The target is a YwpF family protein from Virgibacillus, possibly a single domain of it.

Target sequence: MKTFKLKGLRILEGSGEELLHHNIEMLDGLIINKEDDQDRWVLEVYTKRDQLPLLRRLQNERDEFMLEAVITKENNTPVVFISKIVNVNEMKENINVLFMGKIVDQRKSKIEALLETLIVDGYQGASLLKQFKKEINSQ

Starting nanobody, numbered sequentially along the chain: QVQLQESGGGLVQPGGSLRLSCAASGFISSIDYARWYRQAPGEEREFVAFIIVDIGRTNYADSVKGRFTISRDNGKNTLYLQMNSLKPEDTAVYFCVAEDKSGRRSWGQGTQVTVSS

Co-folded model of the target and the binder:
């Protein structure tokens, strides 16, 4: 298991005909490579309670979604994950959120362009990510 | 699939300790993460503790942080909740919940913890 500092986080979701970017202002953040047989990563994020409605909605829908994560240094190129929320812990002033996901091994610009194309083609929610995975795996 | 059975509950004095066990049957190696919840009569279920089983990453409710410890016995099909410095407000039925690598969730039946002078 290898642990790195998380410097930035954004949640990507399709909403209607748009790709929405939800910037998550972190009080602190950590990313862990589990080094397991499924190549999964854990992201742990401390954020303000005003993020709770978004995070609870995503948790309750239980759907996968995309994260953009900036790791180690603020100026590093974001890494994209397909992930889900595995825990939301409400604290007095803040929340702790745990995500589990896998890296999408593609450039960020290609990922965003493909997502926008699929949204225009009418894919939403679970079907959006299902079709995205199909397109990426077709090589 | 995986069945969970809690044990170790009982009556204890304030300031005392208990260790709850959550025994899993079936394929415990497939469990990704687990939680303890508790529920007092007439109240909503409350999150207590969380663990990502293979890496030991934990999370605790503020009300129990520093007093309770969630853990797993290496090589065994058992999860634990060590409860120290117990208070009357910890009185509840405690439930173990696990999710496997396929996303399948299993619940235990619960074990009663009563903290009373």
């Amino acid at each position: 298991m290898k642990t790195f500092k998380l410097k930035g986080l954004r949640i990507l979701e399709g909403s209607g005909e748009e790709l929405l970017h939800h910037n998550i202002e972190m009080l602190d953040g950590l990313i862990i490579n589990k080094e397991d047989d499924q190549d999964r990563w854990v992201l742990e994020v401390y954020t303000k309670r005003d993020q709770l409605p978004l995070l609870r909605r995503l948790q309750n829908e239980r759907d996968e979604f995309m994260l953009e994560a900036v790791i180690t240094k603020e100026n590093n190129t974001p890494v994209v994950f397909i992930s889900k929320i595995v825990n939301v812990n409400e604290m007095k002033e803040n929340i702790n959120v745990l995500f589990m996901g896998k890296i999408v091994d593609q450039r960020k610009s290609k990922i965003e362009a493909l997502l926008e194309t699929l949204i225009v083609d009418g894919y939403q929610g679970a079907s959006l990510l299902k079709q995205f995975k199909k397109e990426i795996n077709s090589q | 699939q995986v069945q969970l059975q809690e044990s170790g509950g009982g009556l204890v004095q304030p300031g005392g300790s208990l260790r709850l066990s959550c025994a899993a049957s079936g394929f415990i190696s497939s469990i990704d993460y687990a939680r303890w919840y508790r529920q007092a009569p007439g109240e909503e279920r409350e999150f207590v503790a969380f663990i990502i089983v293979d890496i030991g990453r934990t999370n605790y409710a503020d009300s129990v942080k520093g007093r309770f410890t969630i853990s797993r016995d290496n090589g065994k099909n058992t999860l634990y909740l060590q409860m120290n410095s117990l208070k009357p407000e910890d009185t509840a039925v405690y439930f173990c919940v696990a999710e496997d690598k396929s996303g399948r969730r299993s619940w235990g039946q619960g074990t009663q913890v009563t903290v009373s002078s």

All structures and binding outcomes here come from computation, and none has been measured.

What happens when the binder's Arg105, in CDR3, is changed to Tyr? Predicted affinity decreases sharply against the starting design, which serves as the reference. Arg105 lies near the target's Arg62, so removing its positive charge might seem useful. Yet the variant has no reliable modelled pose, and the old contact does not explain the loss.

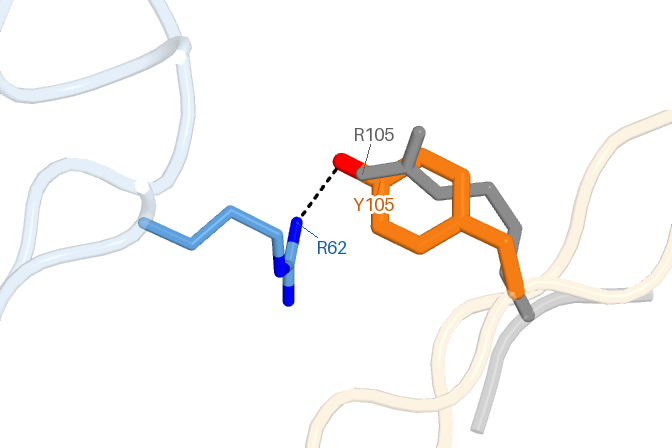
Arg105 to Tyr beside the target's Arg62, with the old side chain gray, the new one orange and target residues blue. These views use one predicted model apiece and draw its polar contacts as dashes; only those that persist from model to model count as bonds in the text.

How does the binder fare with Ile55 to Tyr in CDR2 and Lys101 to Thr in CDR3? It greatly underperforms the reference in silico. Ile55 rests against the target's Met1, Ile32 and Lys34, while Lys101 sits near the like-charged target Arg40. A bulky ring may fit poorly in place of Ile55, but the complex is too uncertain to separate the two swaps.

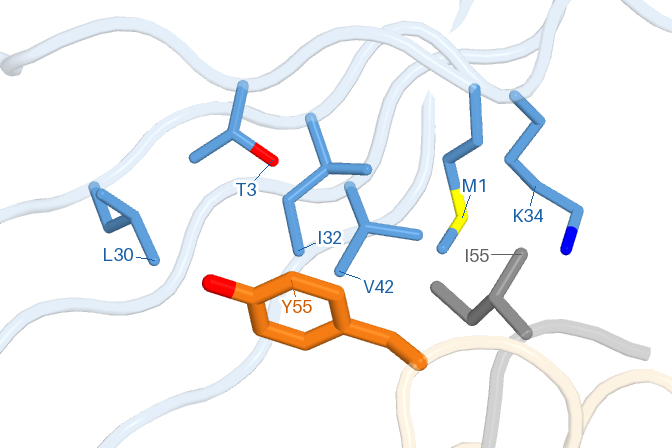
Ile55 to Tyr among target residues including Met1, Ile32 and Lys34.

Suppose two CDR2 residues change together, Phe50 to His and Arg57 to His? Predicted binding is far weaker. In the reference, Phe50 covers the target's Val86, Asn87 and Leu98, and Arg57 lies against target Ile32 while forming a salt bridge with Glu44. Histidine is more polar than phenylalanine and shorter than arginine, but with no dependable pose, neither swap can be singled out.

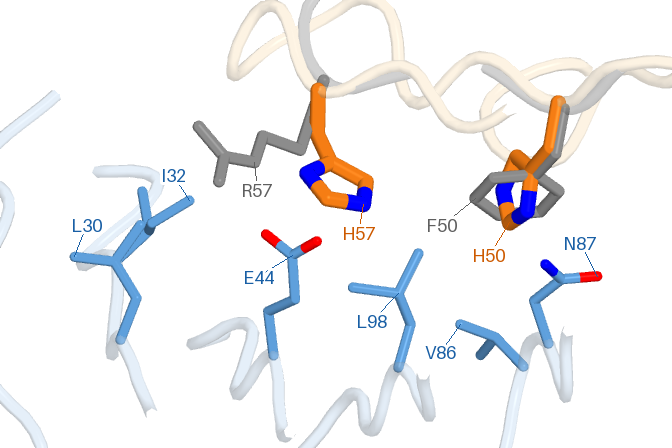
Phe50 to His and Arg57 to His overlaid on the reference pose, near target Ile32, Glu44, Val86 and Leu98.

What if Ile55 to Tyr is paired with Asn59 to Ile, also in CDR2? The pair is expected to hurt badly, and its placement on the target is unresolved. Asn59 hydrogen-bonds to the target's Asn87 and Asn96, which an isoleucine side chain cannot do. Tyr55 now appears in two unfavorable rounds, though never on its own.

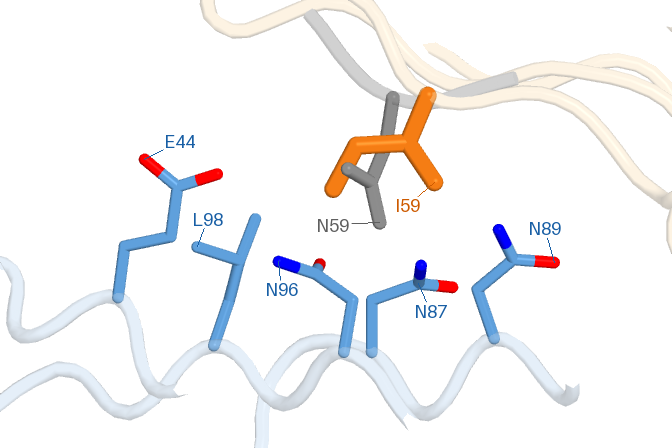
Asn59 to Ile near the target's Asn87, Asn89 and Asn96.

Where does Arg35 to Asn in CDR1, together with Phe50 to Ser, leave the binder? Far below the reference in predicted affinity. Arg35 hydrogen-bonds to the target's Val86 backbone and to Asn87, the same stretch of strand that Phe50 covers. Shortening both side chains may leave that strand unsupported, although no trustworthy pose emerges to show it.

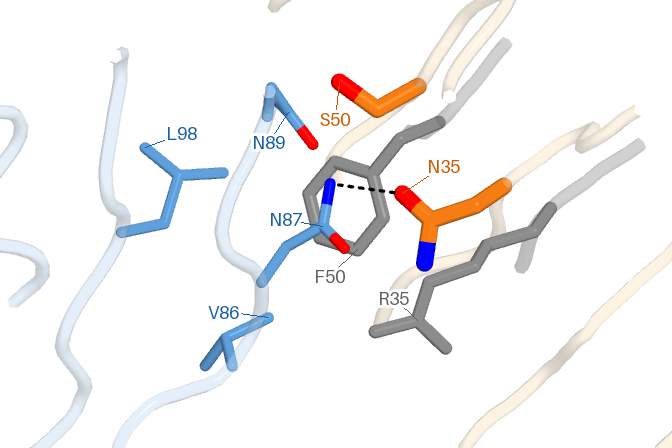
Arg35 to Asn and Phe50 to Ser facing target Val86, Asn87 and Leu98.

What follows from Asp32 to Glu in CDR1 plus Arg57 to Phe? These swaps are predicted to impair binding severely. Each alters a salt bridge, Asp32's with target Arg40 and Arg57's with target Glu44. Glutamate keeps the charge at a longer reach, whereas phenylalanine offers Glu44 no polar partner. The variant cannot be placed with confidence, so either swap could be responsible.

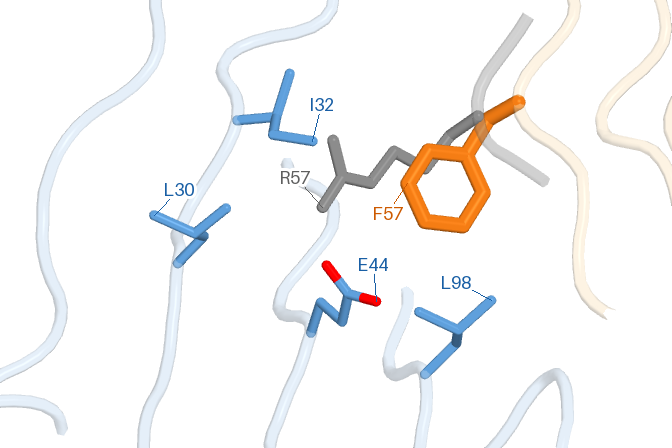
Arg57 to Phe beside the target's Ile32, Glu44 and Leu98.

How do Phe50 to Tyr and Arg105 to Met compare with the reference? Predicted affinity decreases greatly, and the binding mode becomes uncertain. Tyrosine keeps the ring that meets target Val86 and Leu98 but adds a hydroxyl that needs room and a partner. Methionine removes the charge near target Arg62, as tyrosine did earlier at that position, so the loss cannot be pinned on position 50.

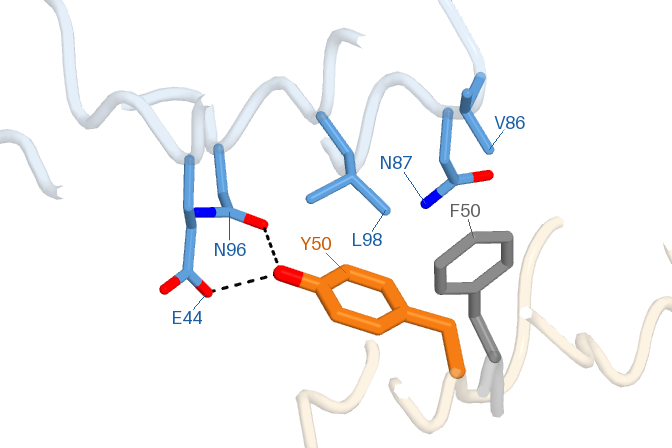
Phe50 to Tyr among target residues including Val86, Asn87 and Leu98.

What is the effect of Glu99 to Arg and Lys101 to Thr, both in CDR3? The variant underperforms in silico by a wide margin, with no credible pose. Glu99 forms a salt bridge with the target's Lys84, and arginine would turn that attraction into repulsion. This plausibly outweighs any relief from removing Lys101's charge near target Arg40, though the swaps are not separated.

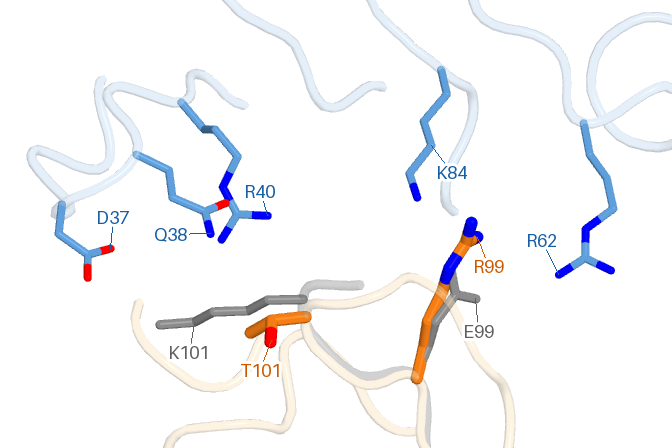
Glu99 to Arg and Lys101 to Thr overlaid on the reference pose, near target Arg40, Arg62 and Lys84.

Does Ile52 to Thr, alone in CDR2, make a difference? Predicted binding is much weaker. Ile52 sits against the target's Val42, a nonpolar strand residue. Threonine is similarly branched but smaller and carries a hydroxyl. Its own contacts cannot be established, but the result suggests that this spot needs a fully hydrophobic side chain.

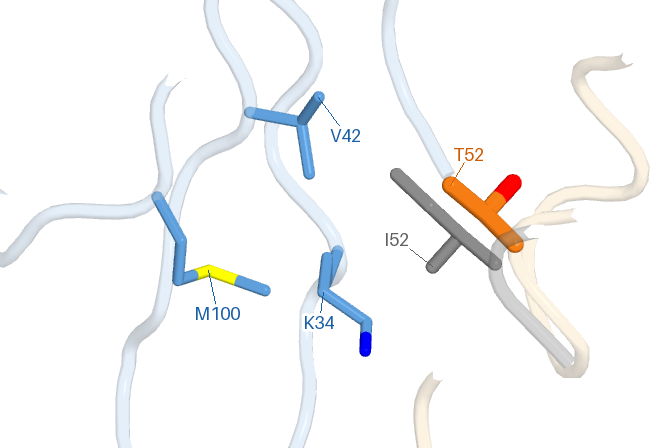
Ile52 to Thr near the target's Lys34, Val42 and Met100.

What about Asp54 to Pro, in the same loop? It is expected to hurt considerably, and the model finds no convincing arrangement. Asp54 forms a salt bridge with target Lys34 while lying close to the like-charged target Asp36. Proline removes both interactions and restricts the backbone, so the lost bridge or an altered loop shape could be the cause.

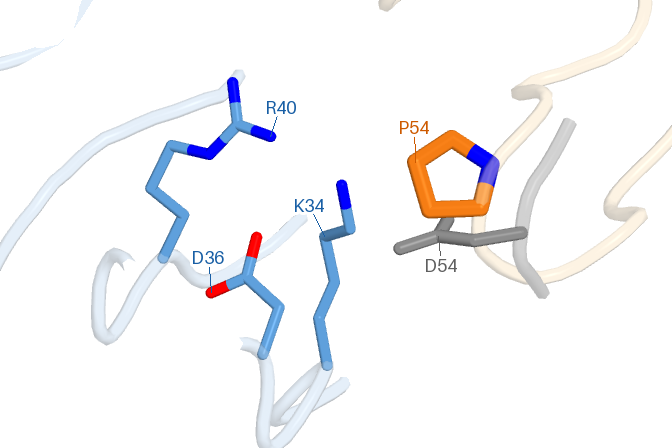
Asp54 to Pro overlaid on the reference pose, near target Lys34, Asp36 and Arg40.

How does a round with Arg35 to Thr and Asp54 to Arg turn out? The combination is predicted to impair binding heavily. Arg54 could in principle pair with target Asp36, but it gives up the bridge to target Lys34, as proline did. Thr35 may also be too short to reach the target's Val86 and Asn87. Lacking a reliable pose, both ideas remain inferences.

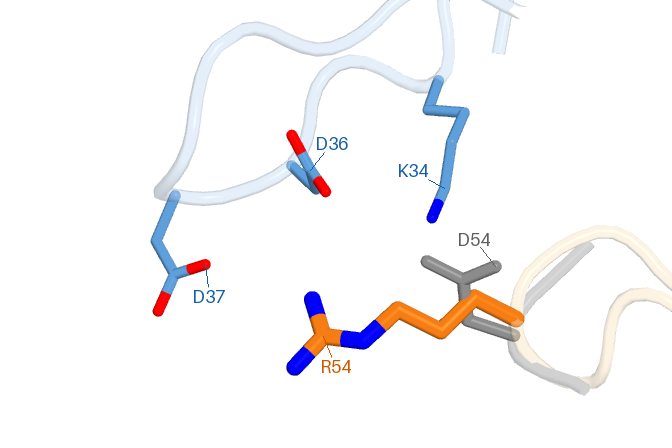
Asp54 to Arg overlaid on the reference pose, near target Lys34, Asp36 and Asp37.

What does Phe50 to Glu do by itself? Predicted affinity decreases steeply, and no well-defined complex results. The swap brings a charge to where a ring covered the target's Val86 and Leu98, which is likely costly against nonpolar side chains. It is the only isolated swap at this position, but the rounds with His, Ser and Tyr are also consistent with a preference for phenylalanine.

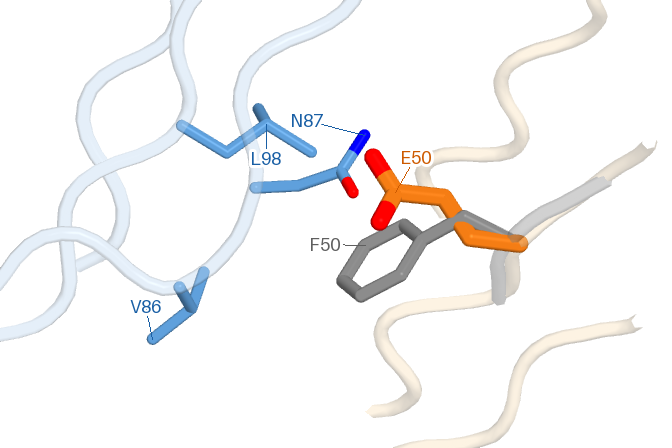
Phe50 to Glu overlaid on the reference pose, facing target Val86, Asn87 and Leu98.

What comes of Gly103 to Asn with Arg105 to Gln, both in CDR3? The variant outperforms the reference in silico and replaces it. Gly103 had no steady contact, whereas Asn103 hydrogen-bonds to target Lys84 and, through its backbone, to target Arg62. Gln105 only grazes Arg62 and no longer repels it. Since Tyr and Met also removed that charge without a predicted benefit, the new hydrogen bonds are an appealing explanation, but neither swap is tested alone.

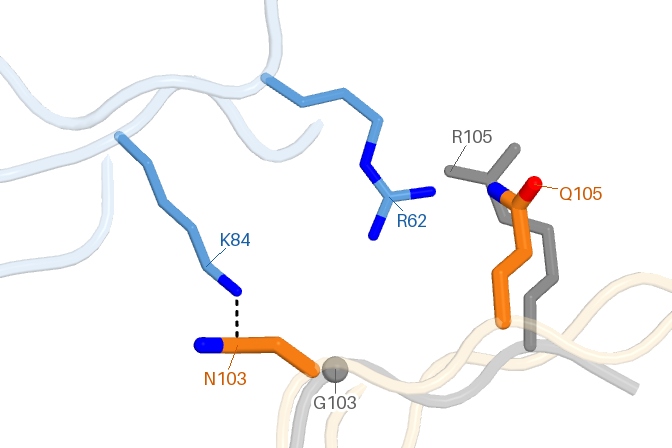
Gly103 to Asn and Arg105 to Gln beside the target's Arg62 and Lys84.

With Asn103 and Gln105 in place, how do Asp32 to Asn and Arg35 to Ile perform? Predicted binding is far weaker than the reference's, and the pose is in doubt. Asn32 lacks the charge for a salt bridge with target Arg40, and Ile35 has no side-chain group to hydrogen-bond with target Val86 or Asn87. Either loss could matter.

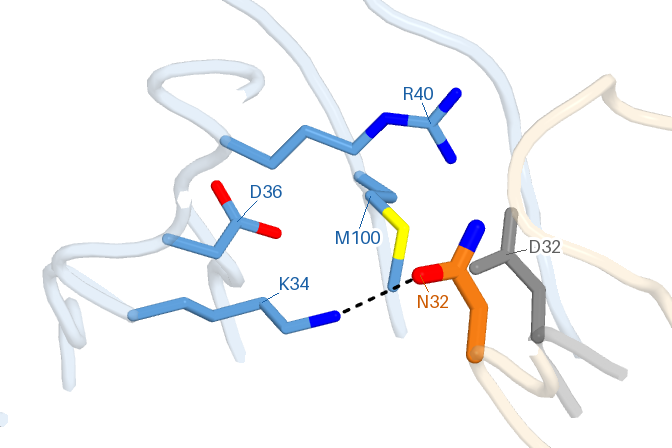
Asp32 to Asn near the target's Lys34, Asp36, Arg40 and Met100.

What happens with Glu99 to Leu alone? The swap is predicted to impair binding greatly, leaving no dependable model of the complex. In the current reference, Glu99 forms salt bridges with both Arg62 and Lys84 of the target, and leucine can make neither. Together with the earlier arginine variant, this suggests that the position needs its negative charge.

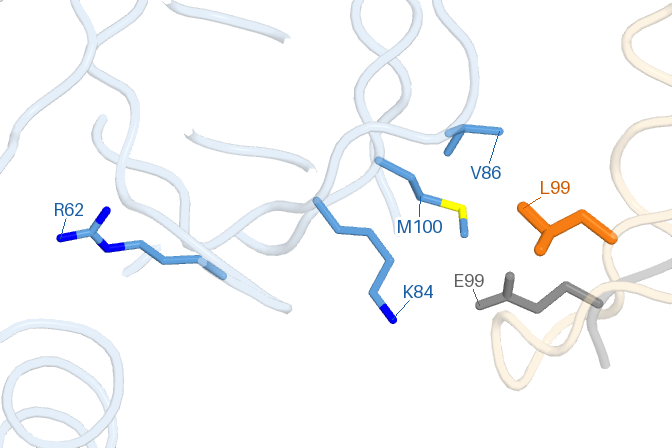
Glu99 to Leu near the target's Arg62, Lys84, Val86 and Met100.

How does the binder respond to Arg35 to Gln and Arg57 to His? Predicted affinity increases, and both swaps join the reference. Gln35 keeps the hydrogen bond to target Asn87 but loses the one to the Val86 backbone. His57 trades the salt bridge with target Glu44 for a hydrogen bond and leans on target Leu98 in place of Ile32. The binder's Gln105 also settles against target Arg62.

Glutamine may combine reach and polarity in a way that Asn, Thr and Ile do not. His57 also appeared in the unfavorable round with His50, which points suspicion at His50, although the background differs. The gain here belongs to the pair.

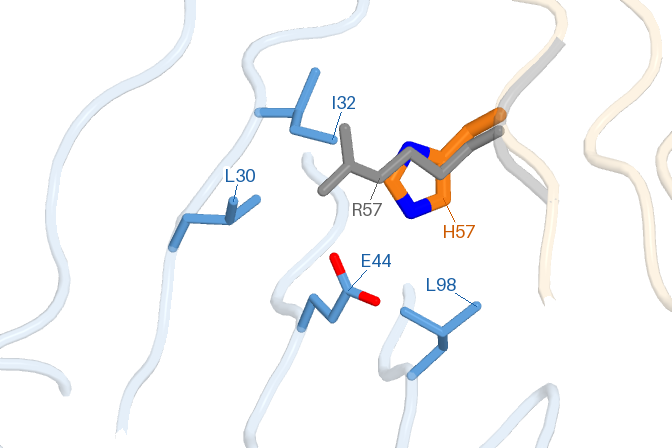
Arg57 to His among the target's Leu30, Ile32, Glu44 and Leu98.

What does Asn59 to Asp do on this background? It is predicted to improve binding, and it is carried forward. In the reference, Asn59 hydrogen-bonds to the target's Asn87, Asn89 and Asn96 and rests against Asn89. Asp59 keeps all of this except the Asn87 bond, and brings a like charge near target Glu44. The binder's Gln35 gains a hydrogen bond to the target's Val86 backbone, while His57 loses its contact with target Leu98. A carboxylate may accept stronger hydrogen bonds from the target's amides, but these mixed changes do not fully explain the gain.

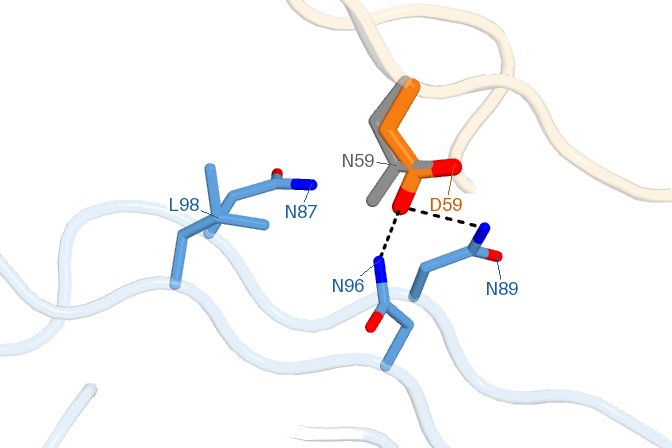
Asn59 to Asp beside the target's Asn87, Asn89, Asn96 and Leu98.

The best design overall carries Arg35 to Gln, Arg57 to His, Asn59 to Asp, Gly103 to Asn and Arg105 to Gln. Its predicted binding is far stronger than the starting design's, and its interface is modelled with confidence.

Final sequence: QVQLQESGGGLVQPGGSLRLSCAASGFISSIDYAQWYRQAPGEEREFVAFIIVDIGHTDYADSVKGRFTISRDNGKNTLYLQMNSLKPEDTAVYFCVAEDKSNRQSWGQGTQVTVSS

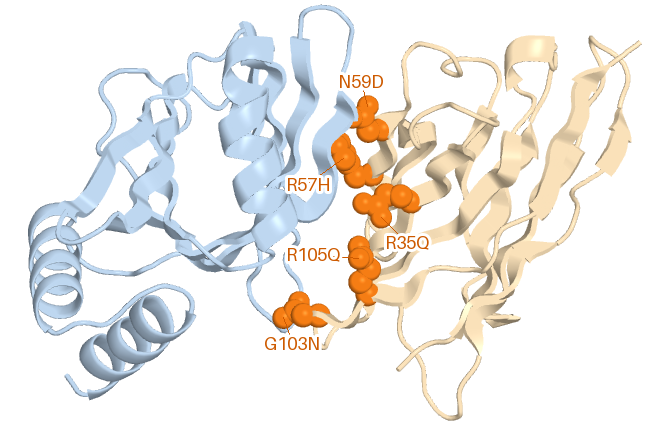
The whole final complex, with the target pale blue, the binder pale orange and side chains that differ from the start as orange spheres.

On the target's strands, the predictions favor hydrophobic cover, with the binder's Phe50 over Val86 and Leu98 and its Ile52 against Val42 and Met100. Beside these, they favor hydrogen-bonding side chains: Gln35 for the target's Val86 backbone and Asn87, His57 for Glu44, and Asp59 for Asn89 and Asn96. The binder's Ile55 adds packing against target Met1 and Lys34. Its Tyr33, Phe47, Tyr60 and Asp62 also touch the target but are never varied.

The target's basic residues appear to want acidic partners: the binder's Asp32 for Arg40, Asp54 for Lys34, and Glu99 for Arg62 and Lys84, with Asn103 adding hydrogen bonds to that last pair. The predictions argue most clearly against polar or charged replacements at binder positions 50 and 52, proline at 54, leucine at 99 and tyrosine at 105. They also favor keeping existing salt bridges from the binder's acidic residues over removing nearby like charges, since the best design still tolerates Asp54 near target Asp36 and Asp59 near target Glu44.